# Tuning a minibinder against a Deinococcus PDZ protein

The target is a PDZ domain-containing protein from Deinococcus, possibly just one domain of it.

Target sequence: MNHRGQLRLLRRHQPGHQGLGTTGAWLEPLRDGRGVRCRMAHKGSPAEQAGLRGGDEIVAIDGADVRDTLFHELRLGAAPGVSSTYRVRRASRELDLTVTRVARPG

Starting binder, a helical design of 94 residues: HKKIISDEDFFEHLDDVLEVLENYKSFESLKKGLKKLLKELKKIIPSSEDNEEPLNFVKEMIKDILNGKEPDKKKIAKLKFGINSYIDYRYGNQ

Predicted starting complex, target first:
């Protein structure tokens, strides 16, 4: 049972598969259409190094408003070394944070 | 009568949701697949606390999609995005 799902998951997330990099953050879309929230970022991850924190509300990725853009166009994955700029709302201020993806660990 | 499941089993359930969202042929087949998966997801307790919030996110987004009268491409894309982001979080940067 588990090995079938694990085989697909391993293929999708293996290091080097499709050349995908990672930011190390979990970005949870808010259900009511208000945007995307960074729930967590691993210590030492590209997201944390760029200054992204748990609780940050992401309002734009590379200039695309996350409420207006189809989410398949807001690509989670890109090659290692490719950067994305996240515009985040934190408390009463907005920040632009640039996150550079790294290779997924093996 | 809930079942405690491992991380590996939890991620298999997430992958099953993704498969339905990626491969449905009609709104009726989407609803049928998601209803079946929602029923299964309600019966599990993840052994890891890290999986509690993503499990709730997935169940609530499935409910939101099922409450619609037509396919909501934005909600479907959001659910896929959140699942893929969580998988990346757990398997990325380790």

The site centers on the target's strand from Ala25 to Pro29, flanked by Arg31, Met40, His42 and Phe71. The binder meets it mainly with helices 3 and 4. Every structure and outcome here reflects a computer prediction, not an experiment. Each mutant is built from the incumbent, the best binder so far, and compared with it.

## 1. Ala77→Leu + Phe81→His

Suppose both mutations are present. Is the binder predicted to be poorer?

Result: Yes, far poorer. In the incumbent, Ala77 touches the target's Phe71, while Phe81 nestles among its Leu27, Pro29, Phe71 and Leu74. The mutant cannot be placed reliably on the target. Crowding by leucine or the polarity of histidine could be responsible.

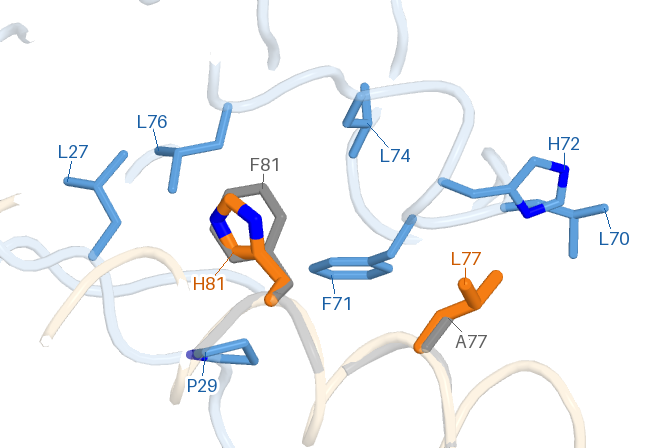
Phe81→His + Ala77→Leu overlaid on the incumbent's pose near the target's Leu27, Pro29 and Phe71, with old side chains gray, new ones orange and target residues blue. These views use one predicted model apiece and draw its polar contacts as dashes; only those that persist from model to model count as bonds in the text.

## 2. Asp64→Trp + Asp88→Lys

Does this mutant show enhanced predicted affinity?

Result: No, greatly diminished. The incumbent's Asp64 forms a salt bridge with the target's Arg31, and its Asp88 pairs with the target's Arg104 and hydrogen-bonds to Thr22. Both negative charges disappear and no dependable pose emerges, so neither mutation can be singled out.

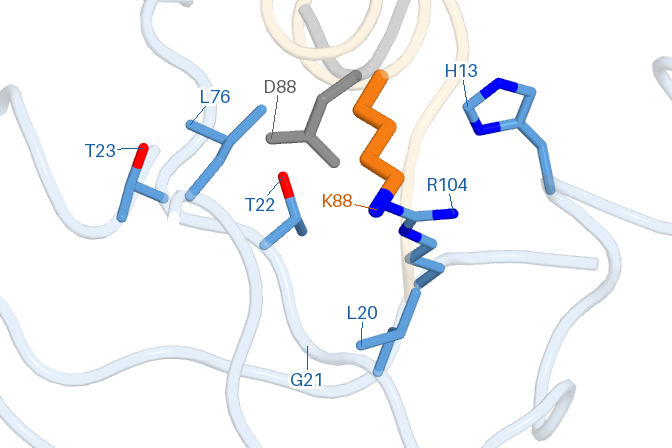
Asp88→Lys overlaid on the incumbent's pose near the target's Thr22 and Arg104.

## 3. Glu22→Ala + Glu60→Val

What is the predicted impact on binding strength?

Result: It decreases. The binder's Glu22 only grazes the target's Arg12, and alanine makes no lasting contact. Val60, in helix 3, still touches the target's Arg31 but cannot keep glutamate's salt bridge. That loss is a plausible cause, though the mutations come together and the pose shifts.

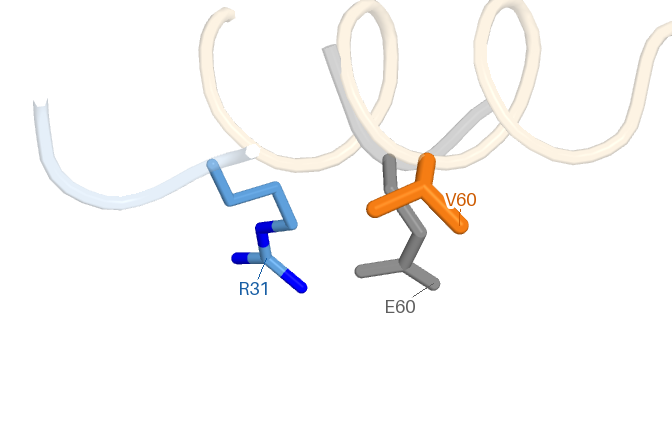
Glu60→Val beside the target's Arg31.

## 4. Phe81→His

Up, down or flat: where does predicted binding go?

Result: Sharply down. No reliable pose remains, so this mutation alone is enough to reproduce the outcome of mutant 1. Histidine is smaller and more polar than phenylalanine, probably a poor match for the target's hydrophobic Leu27, Pro29, Phe71 and Leu74.

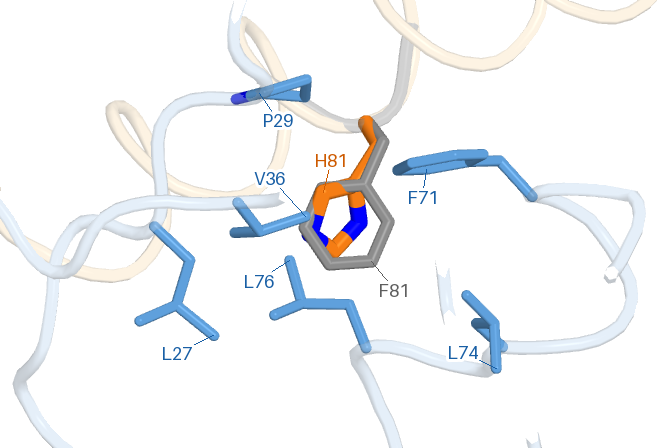
Phe81→His overlaid on the incumbent's pose among the target's Leu27, Pro29, Phe71 and Leu74.

## 5. Asp15→Asn + Met61→His

Is this pair expected to enhance or reduce affinity?

Result: It is expected to reduce it. In helix 1, Asn15 gives up aspartate's salt bridge to the target's Arg8 and rests against Leu9 and His13 instead. His61 keeps methionine's contact with the target's Arg31 and adds a hydrogen bond to its Pro29 backbone, while the binder's Glu60 stops packing against Arg31. The losses may outweigh the gains, but neither mutation is isolated.

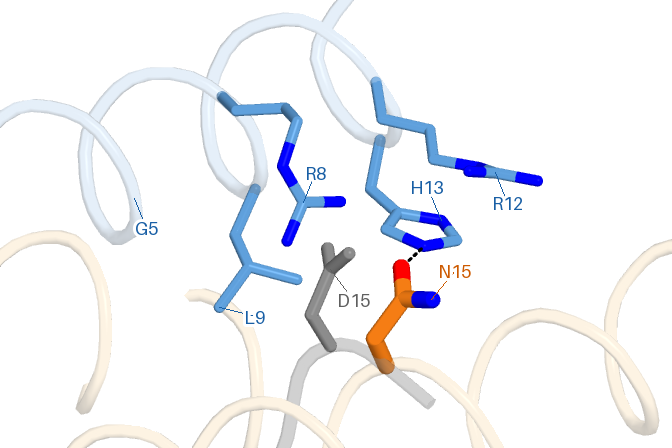
Asp15→Asn near the target's Arg8, Leu9 and His13.

## 6. Asp88→Gly

How is this mutant predicted to bind compared with the incumbent?

Result: Much more weakly. Glycine has no side chain to reach the target's Thr22 or Arg104, and the modelled placement becomes uncertain. Losing those polar links is a likely cause, and glycine may also loosen helix 4.

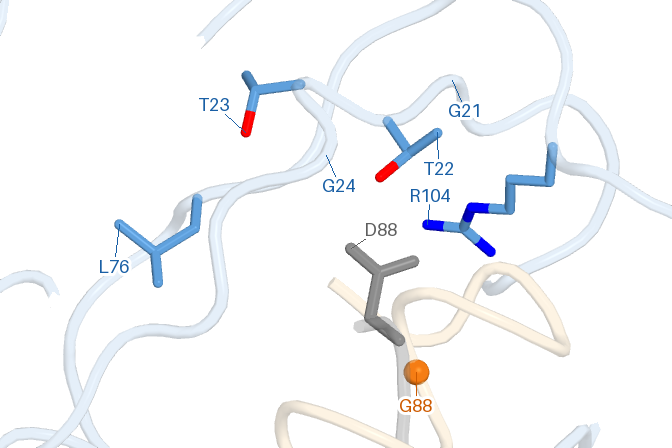
Asp88→Gly near the target's Thr22 and Arg104.

## 7. Lys74→Arg

With this mutation, is the binder predicted to be poorer?

Result: No, better. Lys74, in helix 4, has no stable contact, whereas arginine reaches the target's Leu70, despite nearing the similarly charged Arg34. The pose shifts, and the binder's Lys78 and Asp88 gain backbone hydrogen bonds with the target's Gly33 and Thr22, respectively. The benefit may therefore be partly indirect. Arg74 is carried forward.

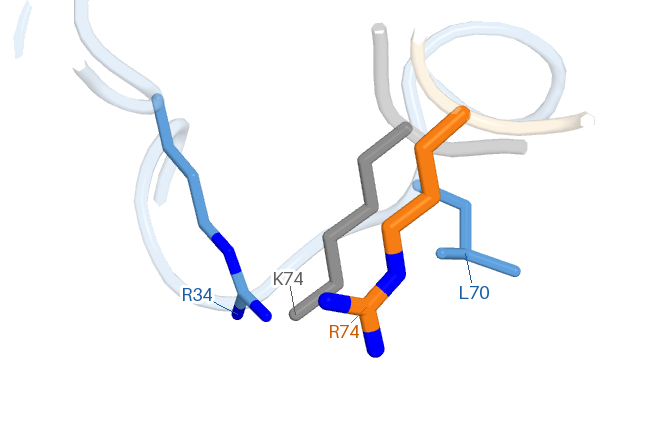
Lys74→Arg near the target's Arg34 and Leu70.

## 8. Asp88→Lys

Does this mutant show enhanced predicted affinity?

Result: No, greatly diminished. Once again there is no trustworthy pose. Lysine puts a positive charge where aspartate pairs with the target's Arg104. Since glycine also fares badly, repulsion need not be the explanation: the shared loss is the carboxylate that engages the target's Arg104 and Thr22.

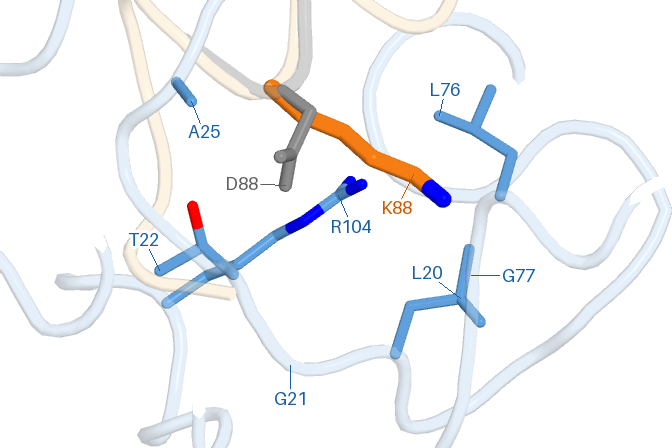
Asp88→Lys overlaid on the incumbent's pose beside the target's Thr22 and Arg104.

## 9. Tyr91→Leu

What is the predicted impact on binding strength?

Result: It is essentially unaffected. Tyr91, late in helix 4, leans on the target's His13, while leucine finds no consistent partner. As the pose shifts, the binder's Glu19 gains a salt bridge to the target's Arg12 and its Lys78 loses hydrogen bonds, changes that may cancel. The incumbent stays.

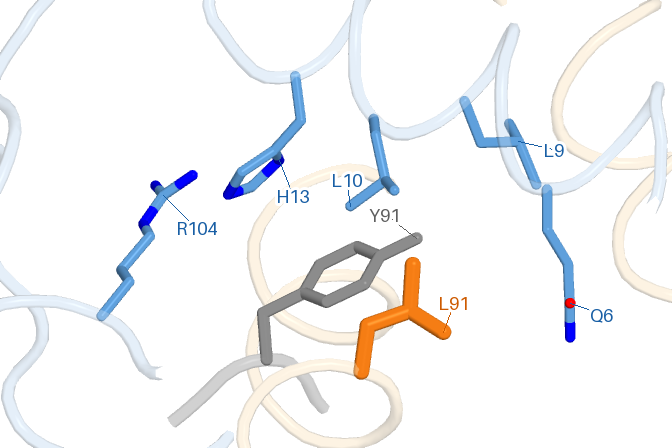
Tyr91→Leu near the target's Leu9 and His13.

## 10. Asp64→Arg + Tyr89→Gln

Does predicted binding go up, go down or stay flat?

Result: Far down. Arg64 loses aspartate's salt bridge to the target's Arg31. Tyr89, in helix 4, spans the target's Ala25, Trp26, Met40 and His42, but glutamine keeps only Ala25 and hydrogen-bonds to Thr22 in a shifted pose. Either the reversed charge or the missing ring could account for the drop.

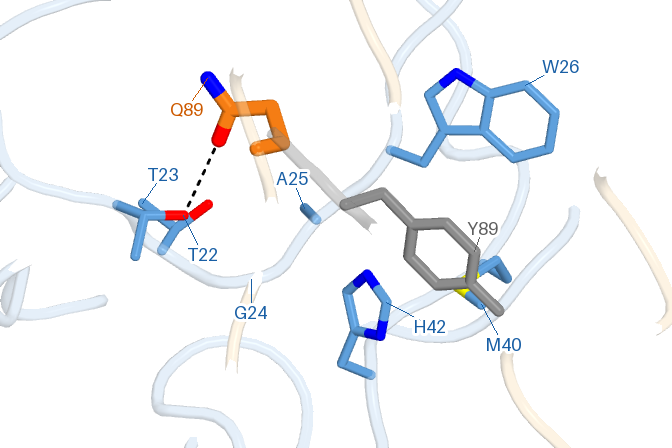
Tyr89→Gln near the target's Thr22, Ala25, Trp26, Met40 and His42.

## 11. Gly92→Tyr

Is this mutation expected to enhance or reduce affinity?

Result: It is expected to enhance it. Gly92, in the loop after helix 4, only brushes the target. Tyrosine lies against the target's Thr22, Gly24, His42, Ser45 and Pro46, probably filling space that glycine leaves empty. The pose also adjusts, bringing the binder's Phe11 onto the target's Leu9. Tyr92 joins the incumbent.

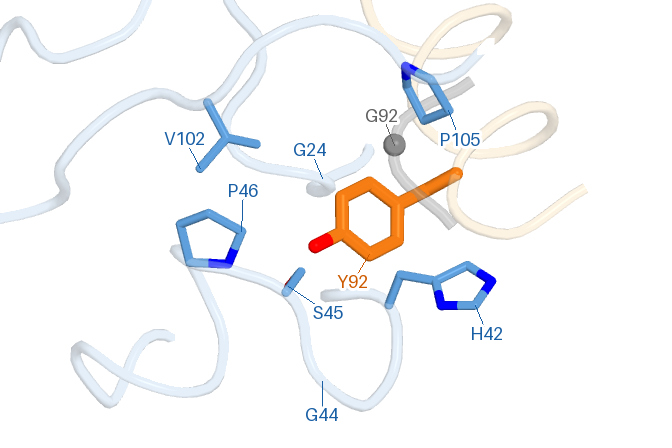
Gly92→Tyr among the target's Gly24, His42, Ser45 and Pro46.

## 12. Tyr89→Ile

How does this mutant's predicted binding compare with the incumbent's?

Result: It is much weaker. Isoleucine touches the target's Gly24, Ala25 and Trp26 but, like glutamine earlier, misses Met40 and His42. The binder's Asp64 also loses its salt bridge to the target's Arg31. Hydrophobicity alone seems insufficient at position 89, where the reach of the ring probably matters.

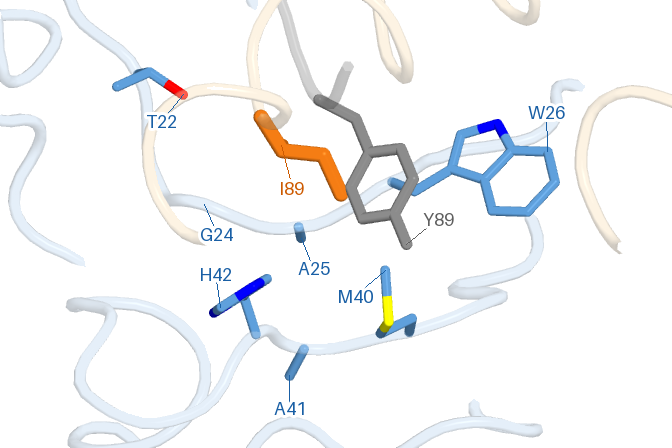
Tyr89→Ile near the target's Trp26, Met40 and His42.

## 13. Glu53→Arg

Suppose this charge is reversed. Is the binder predicted to be poorer?

Result: No, about as good as before. Glu53, in helix 3, pairs with the target's Arg39 but also sits near its negative Glu28. Arginine trades that mixed arrangement for another, packing against the target's Trp26 and Arg39 while facing the latter's positive charge. The effects may balance, and Glu53 stays.

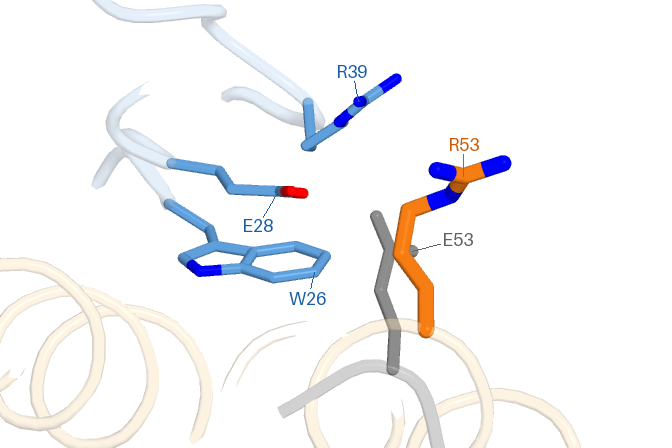
Glu53→Arg near the target's Trp26, Glu28 and Arg39.

## 14. Lys78→Met + Tyr91→Leu

Does this mutant show enhanced predicted affinity?

Result: Yes, enhanced. Met78 drops lysine's hydrogen bond to the target's Leu30 backbone, keeps contact with Pro29 and Phe71, and adds Arg31. An uncharged chain plausibly suits this largely nonpolar spot. Leu91 touches the target's His13, where tyrosine touches Leu9. Meanwhile, the binder's Arg74 gains hydrogen bonds to the target's backbone at Gly33, Val66 and Thr69. Leu91 alone is neutral in mutant 9, but that background differs, so the credit belongs to the pair. Both are kept.

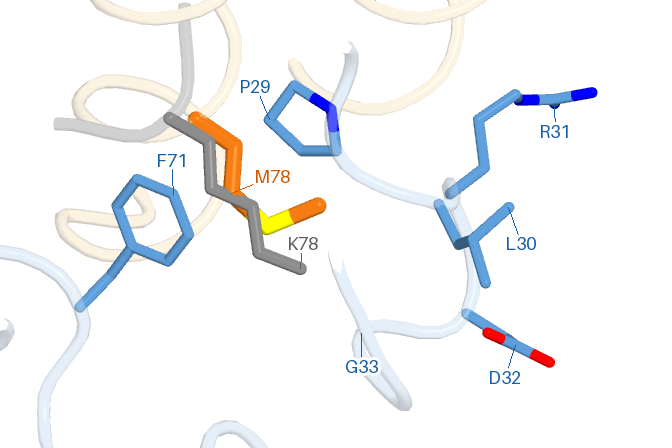
Lys78→Met near the target's Pro29, Arg31 and Phe71.

## 15. Arg74→Pro

What is the predicted impact on binding strength?

Result: It decreases steeply. Proline merely touches the target's Thr69 and cannot donate arginine's hydrogen bonds to the Gly33, Val66 and Thr69 backbone. The binder's Ala77 also leaves the target's Phe71. The lost bonds probably matter, and proline may distort helix 4 as well.

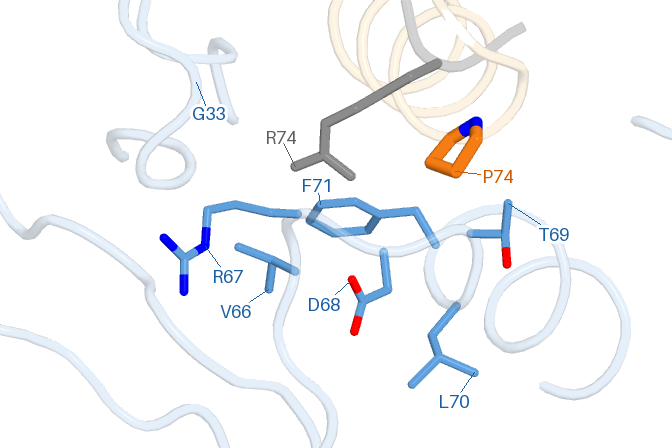
Arg74→Pro near the target's Gly33, Val66 and Thr69.

## 16. Pro54→Gly + Gly82→Ala

Up, down or flat: where does predicted binding go?

Result: A long way down. Pro54 packs against the target's Trp26, which glycine hardly reaches. Position 82 skims the target's central strand both before and after. The pose shifts, and the binder's Arg74 loses its bond to the target's Gly33. Lost packing, a more flexible helix 3 or crowding by alanine could contribute, but the contacts do not settle which.

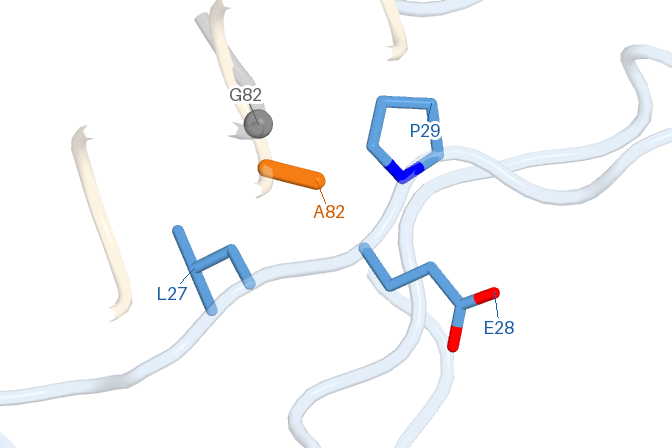
Gly82→Ala beside the target's Leu27, Glu28 and Pro29.

## The best design

The overall best is mutant 14, carrying Lys74→Arg + Lys78→Met + Tyr91→Leu + Gly92→Tyr. It is predicted to bind far better than the starting binder, with a confidently modelled interface.

Final sequence: HKKIISDEDFFEHLDDVLEVLENYKSFESLKKGLKKLLKELKKIIPSSEDNEEPLNFVKEMIKDILNGKEPDKRKIAMLKFGINSYIDYRLYNQ

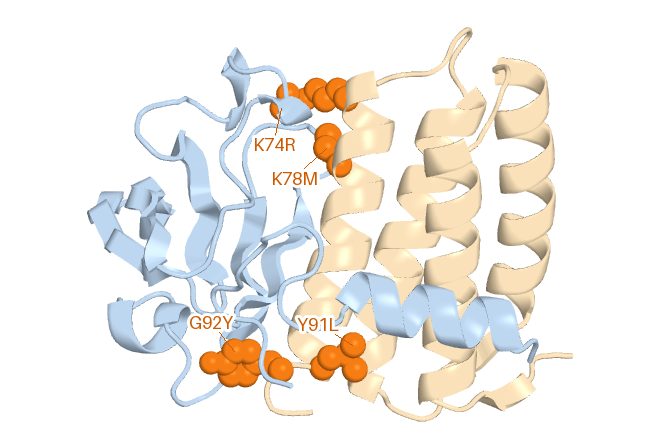
The whole final complex, with the target pale blue, the binder pale orange and side chains that differ from the start as orange spheres.

## What does this target want from a binder?

The predictions favor an interface carried by helix 4 and the loop after it. They favor a nonpolar ring at binder position 81 against the target's Leu27, Pro29 and Phe71, and an acid at 88 facing its Arg104. Tyrosine suits 89, reaching the target's Met40 and His42, and also 92, beside its Gly24 and His42. Arginine suits 74, where it can bond to the target's loop backbone.

Evidence from paired mutations is less certain, but favors Met78 with Leu91, and retaining Pro54 and Gly82. It also supports acids at binder positions 15, 60 and 64, opposite the target's Arg8 and Arg31. Positions 53 and 91 tolerate the substitutions tried.

The predictions argue against histidine at 81, removing or reversing the charge at 88, replacing the ring at 89 with a smaller side chain, and proline at 74.